Q: The target is a TetR family transcriptional regulator from Bacillota, possibly just one domain of it.

Target sequence: MNKQPEITEKTRQTFINVFCDLYCRKPIEKISIQEIANQSGYNRSTFYQYFTDIYELLDCVEERMLKSIKEEMAGREFSTHTIQDALQCLENAEEITVLKAVLGDYGSVHFVERLKREIPFERLIMDFSTDDVLAPYIIEFYISTLISMFRLWIHRDKDLSSEELIKLIDSLFSKGITPYHIFGTVNPQRSGV

Starting minibinder: MSKRERTKRRQLRFLRAELEAAENDPEATEDAKKVIRTLIEMVKKGNLLLVQPMLLFMRAIAR

Predicted structure:
């Protein structure tokens, strides 16, 4: 009836990892359950023990990421390992594949639209806003830029350190693009802090 | 105390606790410690609008 929790979750994660690898390369409509099961080393009947279909699998992946954000917004205290765990996940090939899929060519529109719909970023950011007319534009700028910068970084295989990326984002938000003008000015070095 | 000051104190308390945990963890990387220190400096300088969504993204990644 119930399998050992570790074994069962390992099988679920295997299906997720195979799906995400495929989702990096093609739209969800071109991914079959048979293909996922075969590449996972299982059969279709085993897949159906974990998911009713591929769309439920995708929902599971997206909801796990959104649940963490929603719990933070409910005032639950952060783990003292949040940043360390995030950086460790970014060094794990299977975790990177999940991020590349969800933020990739075929997944990113669906996930980003869901994120904007389900996460009330205006409440998180508006604590500091004083202008209701401008707030939607400012929020869009912050959220879309952060997601786009992170997506680019992941797909370039993290060609900056995490510290360098954070400092670049901080500089762009505080100083705009003026320090980085390539034509006719002396710009800061990329590694400058 | 203002909302801004409460947010700043909460962010610093959290980030300093994570830095201490990382400094006492032999598995923690220097990259992690550098990132935490950078976020602390951003909060101390008042860059609270940027730090909060960054922490949420890291939470989503880390789960």
């Amino acid at each position: 009836m119930n399998k050992q929790p570790e074994i069962t979750e390992k099988t679920r994660q295997t299906f997720i990892n195979v799906f995400c690898d495929l989702y990096c390369r093609k739209p969800i409509e071109k991914i079959s359950i048979q293909e996922i099961a075969n590449q996972s080393g299982y059969n279709r009947s085993t897949f159906y023990q974990y998911f009713t279909d591929i769309y439920e699998l995708l929902d599971c992946v997206e909801e796990r990421m959104l649940k963490s954000i929603k719990e933070e917004m409910a005032g639950r205290e952060f783990s003292t390992h949040t940043i360390q765990d995030a950086l460790q996940c970014l060094e794990n090939a299977e975790e990177i594949t999940v991020l590349k899929a969800v933020l990739g060519d075929y997944g990113s529109v669906h996930f980003v639209e869901r994120l904007k719909r389900e996460i009330p970023f205006e409440r998180l950011i508006m604590d500091f806003s004083t202008d209701d007319v401008l707030a939607p534009y400012i929020i869009e700028f912050y959220i879309s830029t952060l997601i786009s910068m992170f997506r680019l970084w992941i797909h370039r295989d993290k060609d900056l350190s995490s510290e360098e990326l954070i400092k670049l984002i901080d500089s762009l938000f505080s100083k705009g693009i003026t320090p980085y003008h390539i034509f006719g000015t002396v710009n800061p070095q990329r590694s400058g802090v | 105390m203002s909302k801004r000051e409460r947010t700043k104190r909460r962010q610093l308390r959290f980030l300093r606790a994570e830095l201490e945990a990382a400094e006492n963890d032999p598995e923690a990387t220097e990259d992690a410690k550098k990132v935490i220190r950078t976020l602390i400096e951003m909060v101390k300088k008042g860059n609270l609008l940027l730090v909060q969504p960054m922490l949420l993204f890291m939470r989503a990644i880390a789960r």

A: Every structure and binding change here comes from computational prediction rather than measurement.

Q: In the binder, Arg4 touches the target's Phe128, Arg13 has no steady contact, and Val35 packs against the target's Ile83, Leu87, Ser162, Glu163 and Ile166. What is the predicted outcome of R4E, R13E and V35L together?

A: A reduction, so the starting design remains the current lead. Neither glutamate makes a steady contact, and Leu35 keeps valine's partners except Glu163. The charge reversals or the larger leucine could be responsible.

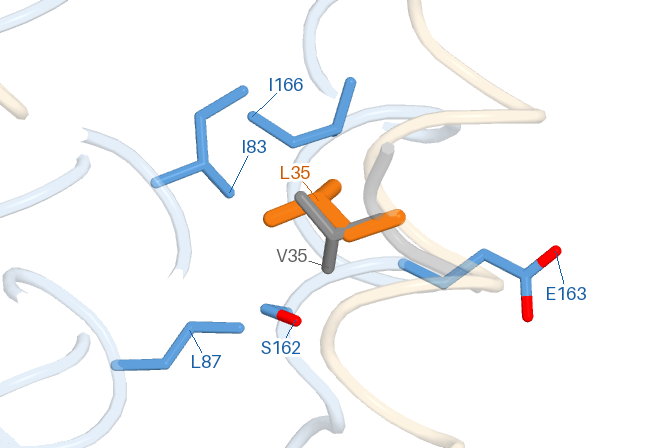
V35L near the target's Ile83, Leu87 and Ile166, with the old side chain gray, the new one orange and target residues blue. The close-ups each come from a single predicted structure, whose polar contacts are dashed; the discussion ignores those that don't recur across predictions.

Q: Binder Met54, in the third helix, lies against the target's Leu146, Ile166 and Ile169. Does M54R gain or lose predicted affinity compared with the current lead?

A: It loses a great deal and is dropped. Arg54 finds no steady partner, and binder residues 35, 49 and 50 also lose contacts. This hydrophobic patch probably cannot accommodate a charge.

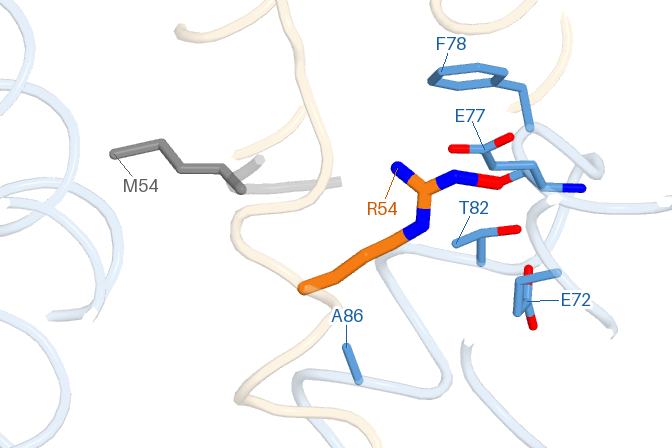
M54R with the target's Glu72, Glu77 and Phe78, the old binder overlaid on the new pose.

Q: Binder Glu18 hydrogen-bonds to the backbone of the target's Thr82, Ile83 and Gln84, while Leu55 touches target Ile83 and Arg4 touches target Phe128. Is a variant with R4H, E18W and L55Q expected to out-bind the current lead?

A: No, it falls far short. Trp18 rests on the target's Phe78, Thr80 and Ile83 without those hydrogen bonds, Gln55 moves to Phe78, and His4 has no steady contact. Losing the backbone bonds is a plausible cause, though the substitutions are not separated.

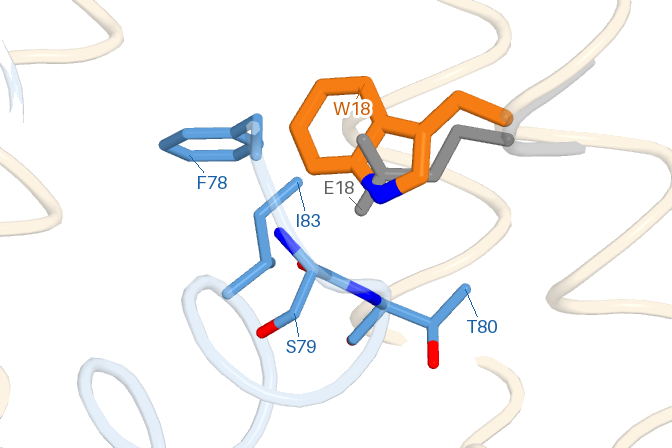
E18W with the target's Phe78, Thr80 and Ile83, the old binder overlaid on the new pose.

Q: Thr7, in the binder's first helix, has no steady target contact. If T7V were the only difference, would predicted binding remain the same?

A: Yes, about the same, and it is not kept. Val7 makes no steady contact either, which likely explains the indifference.

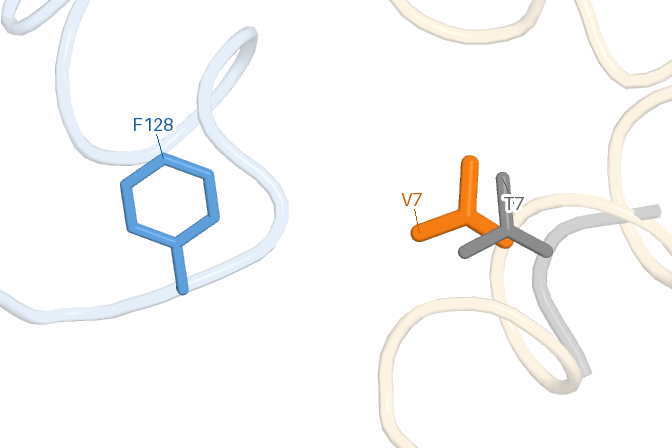
T7V with the target's Phe128.

Q: Binder Lys34 touches the target's Glu163, Leu48 its Phe128, and Ile61 its Ala86, Leu90 and Phe150. Is combining K34Y, L48E and I61W neutral in the model?

A: No, it is detrimental. Tyr34 stays on Glu163, Glu48 loses Phe128, and Trp61 trades Leu90 for the target's Leu99. Binder Val35 and Leu39 also leave target Ile83. The added charge or the bulky tryptophan may disturb the packing.

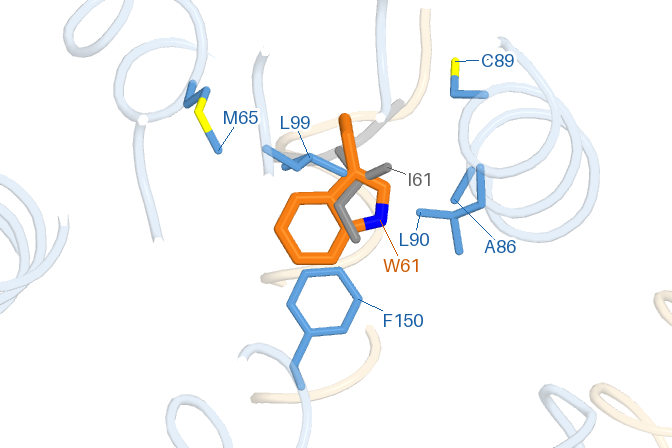
I61W among the target's Ala86, Leu90, Leu99 and Phe150.

Q: Binder Leu48 begins the third helix, against the target's Phe128. Does L48I enhance predicted binding?

A: Yes, and this variant becomes the current lead. Ile48 touches the same ring, while binder Leu39 and Gln52 lose contacts. Nothing in that pattern explains the gain.

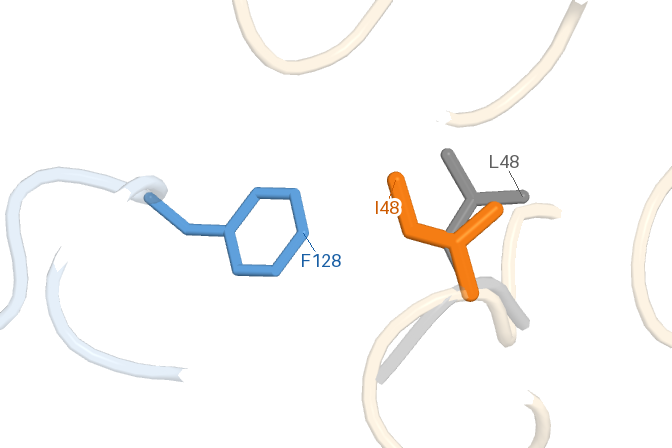
L48I beside the target's Phe128.

Q: Met42, in the binder's second helix, packs against the target's Ile166 and Asp170. What is the computed outcome of M42T?

A: A reduction, so methionine stays. Thr42 only grazes Asp170 and misses Ile166, probably because it lacks methionine's reach.

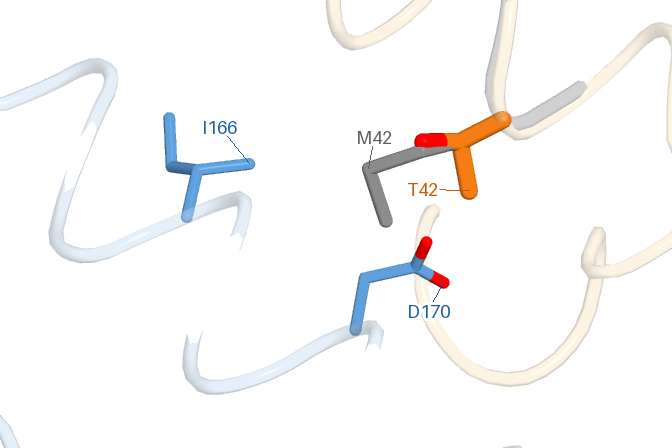
M42T with the target's Ile166 and Asp170.

Q: Binder Leu50 sits against the target's Leu146, Ile169, Asp170 and Phe173. Does L50Y gain or lose predicted affinity?

A: It loses affinity and is set aside. Tyr50 hydrogen-bonds to Asp170 and keeps Phe173, but gives up Leu146 and Ile169. Binder Glu18 also loses its bond to the target's Thr82 backbone, suggesting that the large ring shifts how the binder sits.

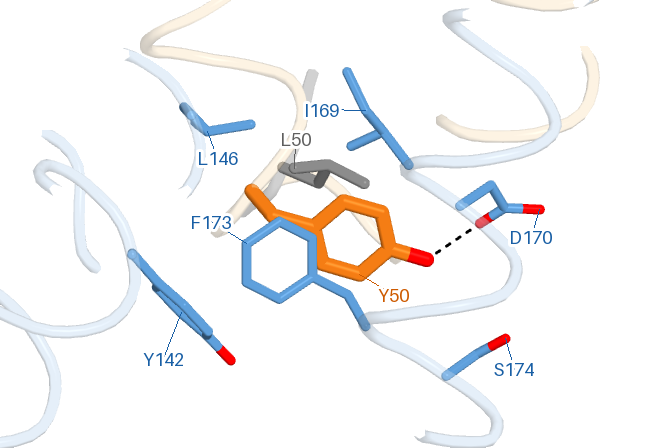
L50Y among the target's Leu146, Ile169, Asp170 and Phe173.

Q: Further along that helix, binder Met58 touches the target's Ile83 and Ala86, Arg59 its Phe78 and Thr82, and Ala60 its Ile69. Can M58F, R59K and A60K together out-bind the current lead in the model?

A: No, they fall well short. Phe58 adds the target's Ile166, Lys59 trades Thr82 for Ser68, and Lys60 moves to Met65. Binder Met54 loses target Leu146, so the extra bulk may displace the helix, but no single substitution can be blamed.

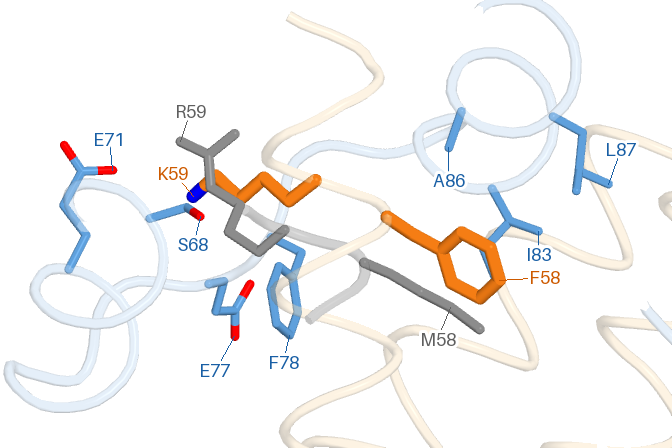
R59K and M58F with the target's Ser68, Phe78, Ile83 and Ala86.

Q: Binder Glu18 bonds to the target's backbone around Ile83, Lys34 touches target Glu163, and the terminal Arg63 brushes target Arg64 and Ser68. With E18L, K34E and R63L, would predicted binding remain the same?

A: No, it would decrease sharply, and the pose shifts. Leu18 moves to the target's Ala86 and Leu87, Glu34 places a like charge near Glu163, and Leu63 settles around target Leu90. Lost backbone bonds and charge repulsion may both contribute.

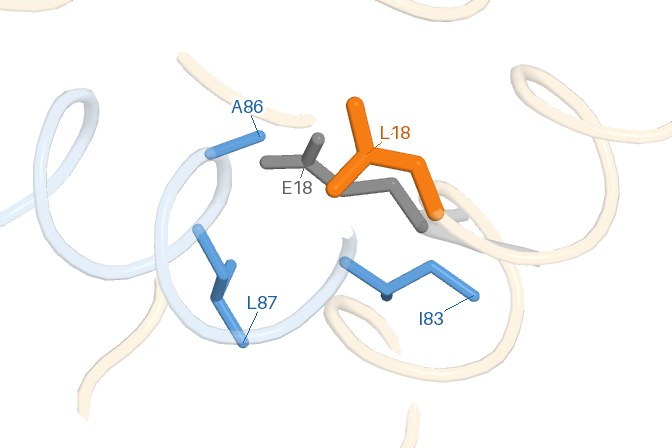
E18L with the target's Ile83, Ala86 and Leu87, the old binder overlaid on the new pose.

Q: Binder Lys3 touches the target's Asp127, Leu49 its Ile125, Phe128 and Tyr142, and Leu50 its Leu146, Ile169, Asp170 and Phe173. Is the combination of K3R, L49A and L50N predicted to be neutral?

A: Yes, roughly, and the current lead stands. Arg3 forms a salt bridge with Asp127, Ala49 keeps only faint contact, and Asn50 hydrogen-bonds to the target's Tyr142, Asp170 and Ser174. The polar gains may offset the lost packing.

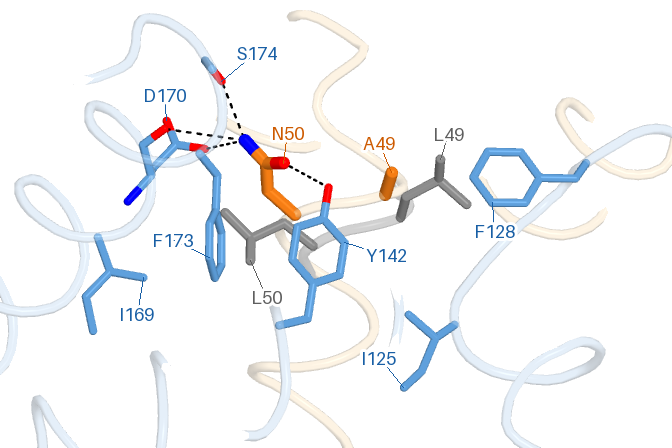
L50N and L49A with the target's Ile125, Tyr142, Asp170 and Ser174.

Q: Binder Lys34 lies against the target's Glu163. Does K34R enhance computed binding?

A: No, it is essentially unaltered, and lysine stays. Arg34 forms a salt bridge with Glu163, but perhaps adds little because lysine already supplies a positive charge there.

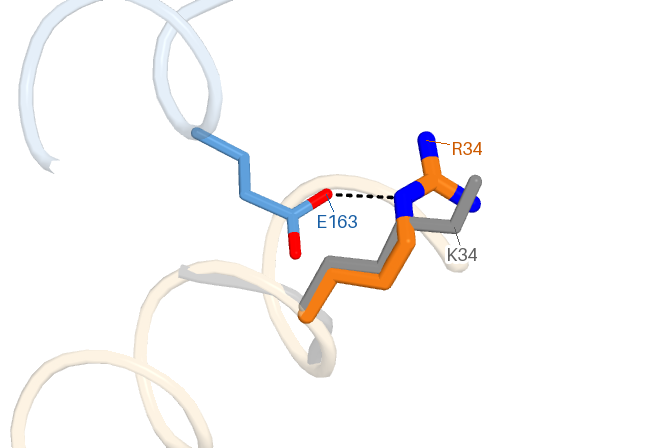
K34R beside the target's Glu163.

Q: Returning to binder Met42, against the target's Ile166 and Asp170, what is the predicted outcome of M42H?

A: A large reduction, so it is discarded. His42 hydrogen-bonds to Asp170 but loses Ile166, and binder Leu50 and Met54 leave target Leu146. Together with the threonine result, this suggests the site needs a long, flexible, nonpolar side chain.

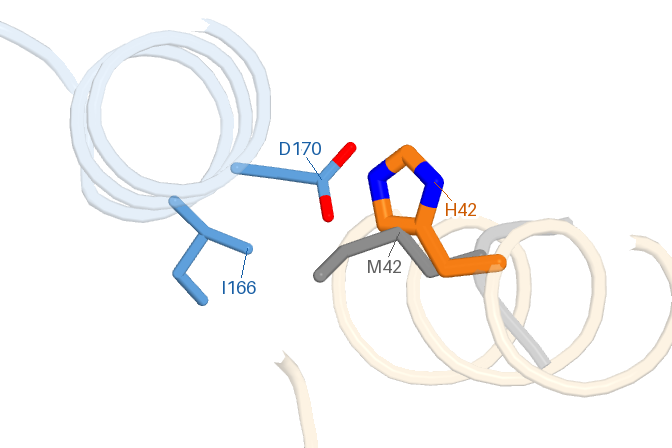
M42H with the target's Ile166 and Asp170.

Q: Asn47, in the loop before the binder's third helix, hydrogen-bonds to the target's Asp170. Does N47Q gain or lose affinity in the model?

A: It gains, and joins L48I in the current lead. Gln47 keeps the bond, binder Leu50 trades Asp170 for target Tyr142, and binder Ile61 reaches target Leu99. The longer side chain may preserve the bond while letting the helix settle better.

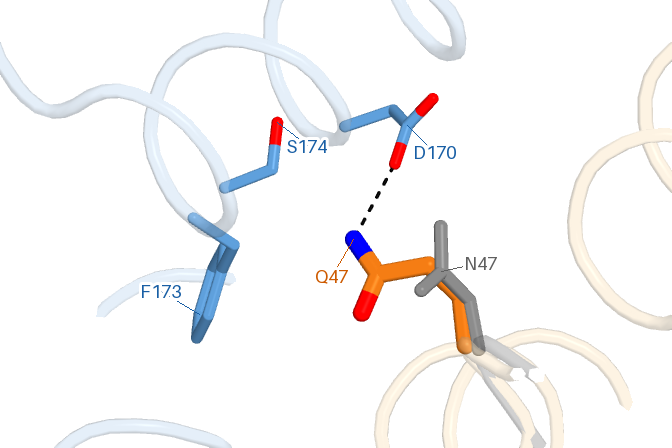
N47Q with the target's Asp170, Phe173 and Ser174.

Q: Binder Lys3 touches the target's Asp127, and Pro53 its Ile125, Ile143 and Leu146. Binder Arg59 now bonds to the target's Ser68 backbone and forms a salt bridge with its Glu71. Is a variant with K3R, P53I and R59M expected to out-bind the current lead?

A: Yes, and all three are kept. On the target, Arg3 forms a salt bridge with Asp127, Ile53 packs against Leu124, Tyr142, Ile143 and Leu146, and Met59 lies along Ser68, Glu72 and Phe78. Replacing proline may steady the helix and fill the hydrophobic surface better, but the credit belongs to the set.

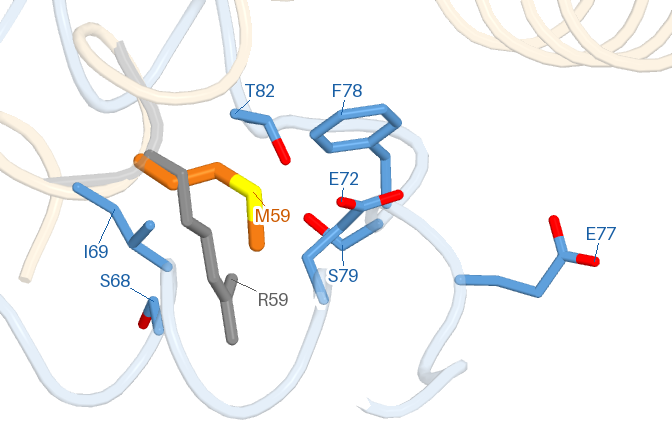
R59M with the target's Ser68, Glu72 and Phe78.

Q: Which design comes out best overall?

A: That one, carrying K3R, N47Q, L48I, P53I and R59M. It is predicted to bind far better than the starting design, with a confidently modelled interface.

Final sequence: MSRRERTKRRQLRFLRAELEAAENDPEATEDAKKVIRTLIEMVKKGQILLVQIMLLFMMAIAR

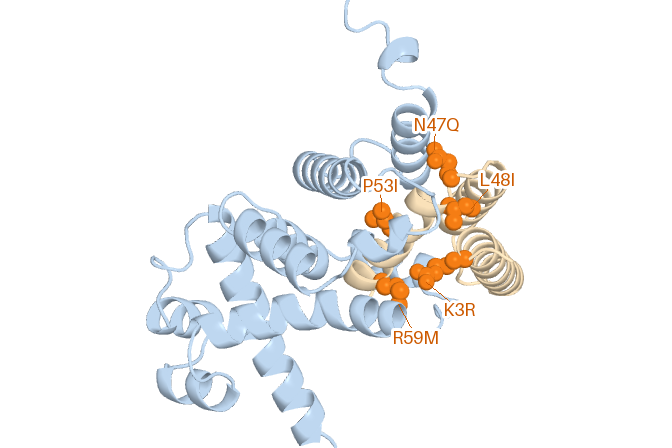
The final complex, with the target pale blue, the binder pale orange and the side chains that differ from the start as orange spheres.

Q: What does this target want from a binder?

A: The predictions favor a largely nonpolar third helix. Binder Leu50, Ile53, Met54 and Phe57 gather around the target's Leu146, while Met58 and Ile61 cover its Ala86. From the second helix, Val35 and Met42 pack against target Ile166. Isoleucine is favored over leucine at binder position 48, although it has no steady contact in the final model.

Around this core, the predictions favor well-placed polar groups: binder Glu18 on the target's backbone from Thr82 to Gln84, Gln47 on its Asp170, and positive residues at 3 and 34 facing its Asp127 and Glu163. The support for Glu18 and Arg3 comes only from combined substitutions.

They disfavor arginine at binder position 54, threonine or histidine at 42, and tyrosine at 50. Large aromatics at 58 or 61 and glutamate at 34 are suspect too, though none appears alone. A new hydrogen bond is not expected to pay off reliably when it costs hydrophobic packing.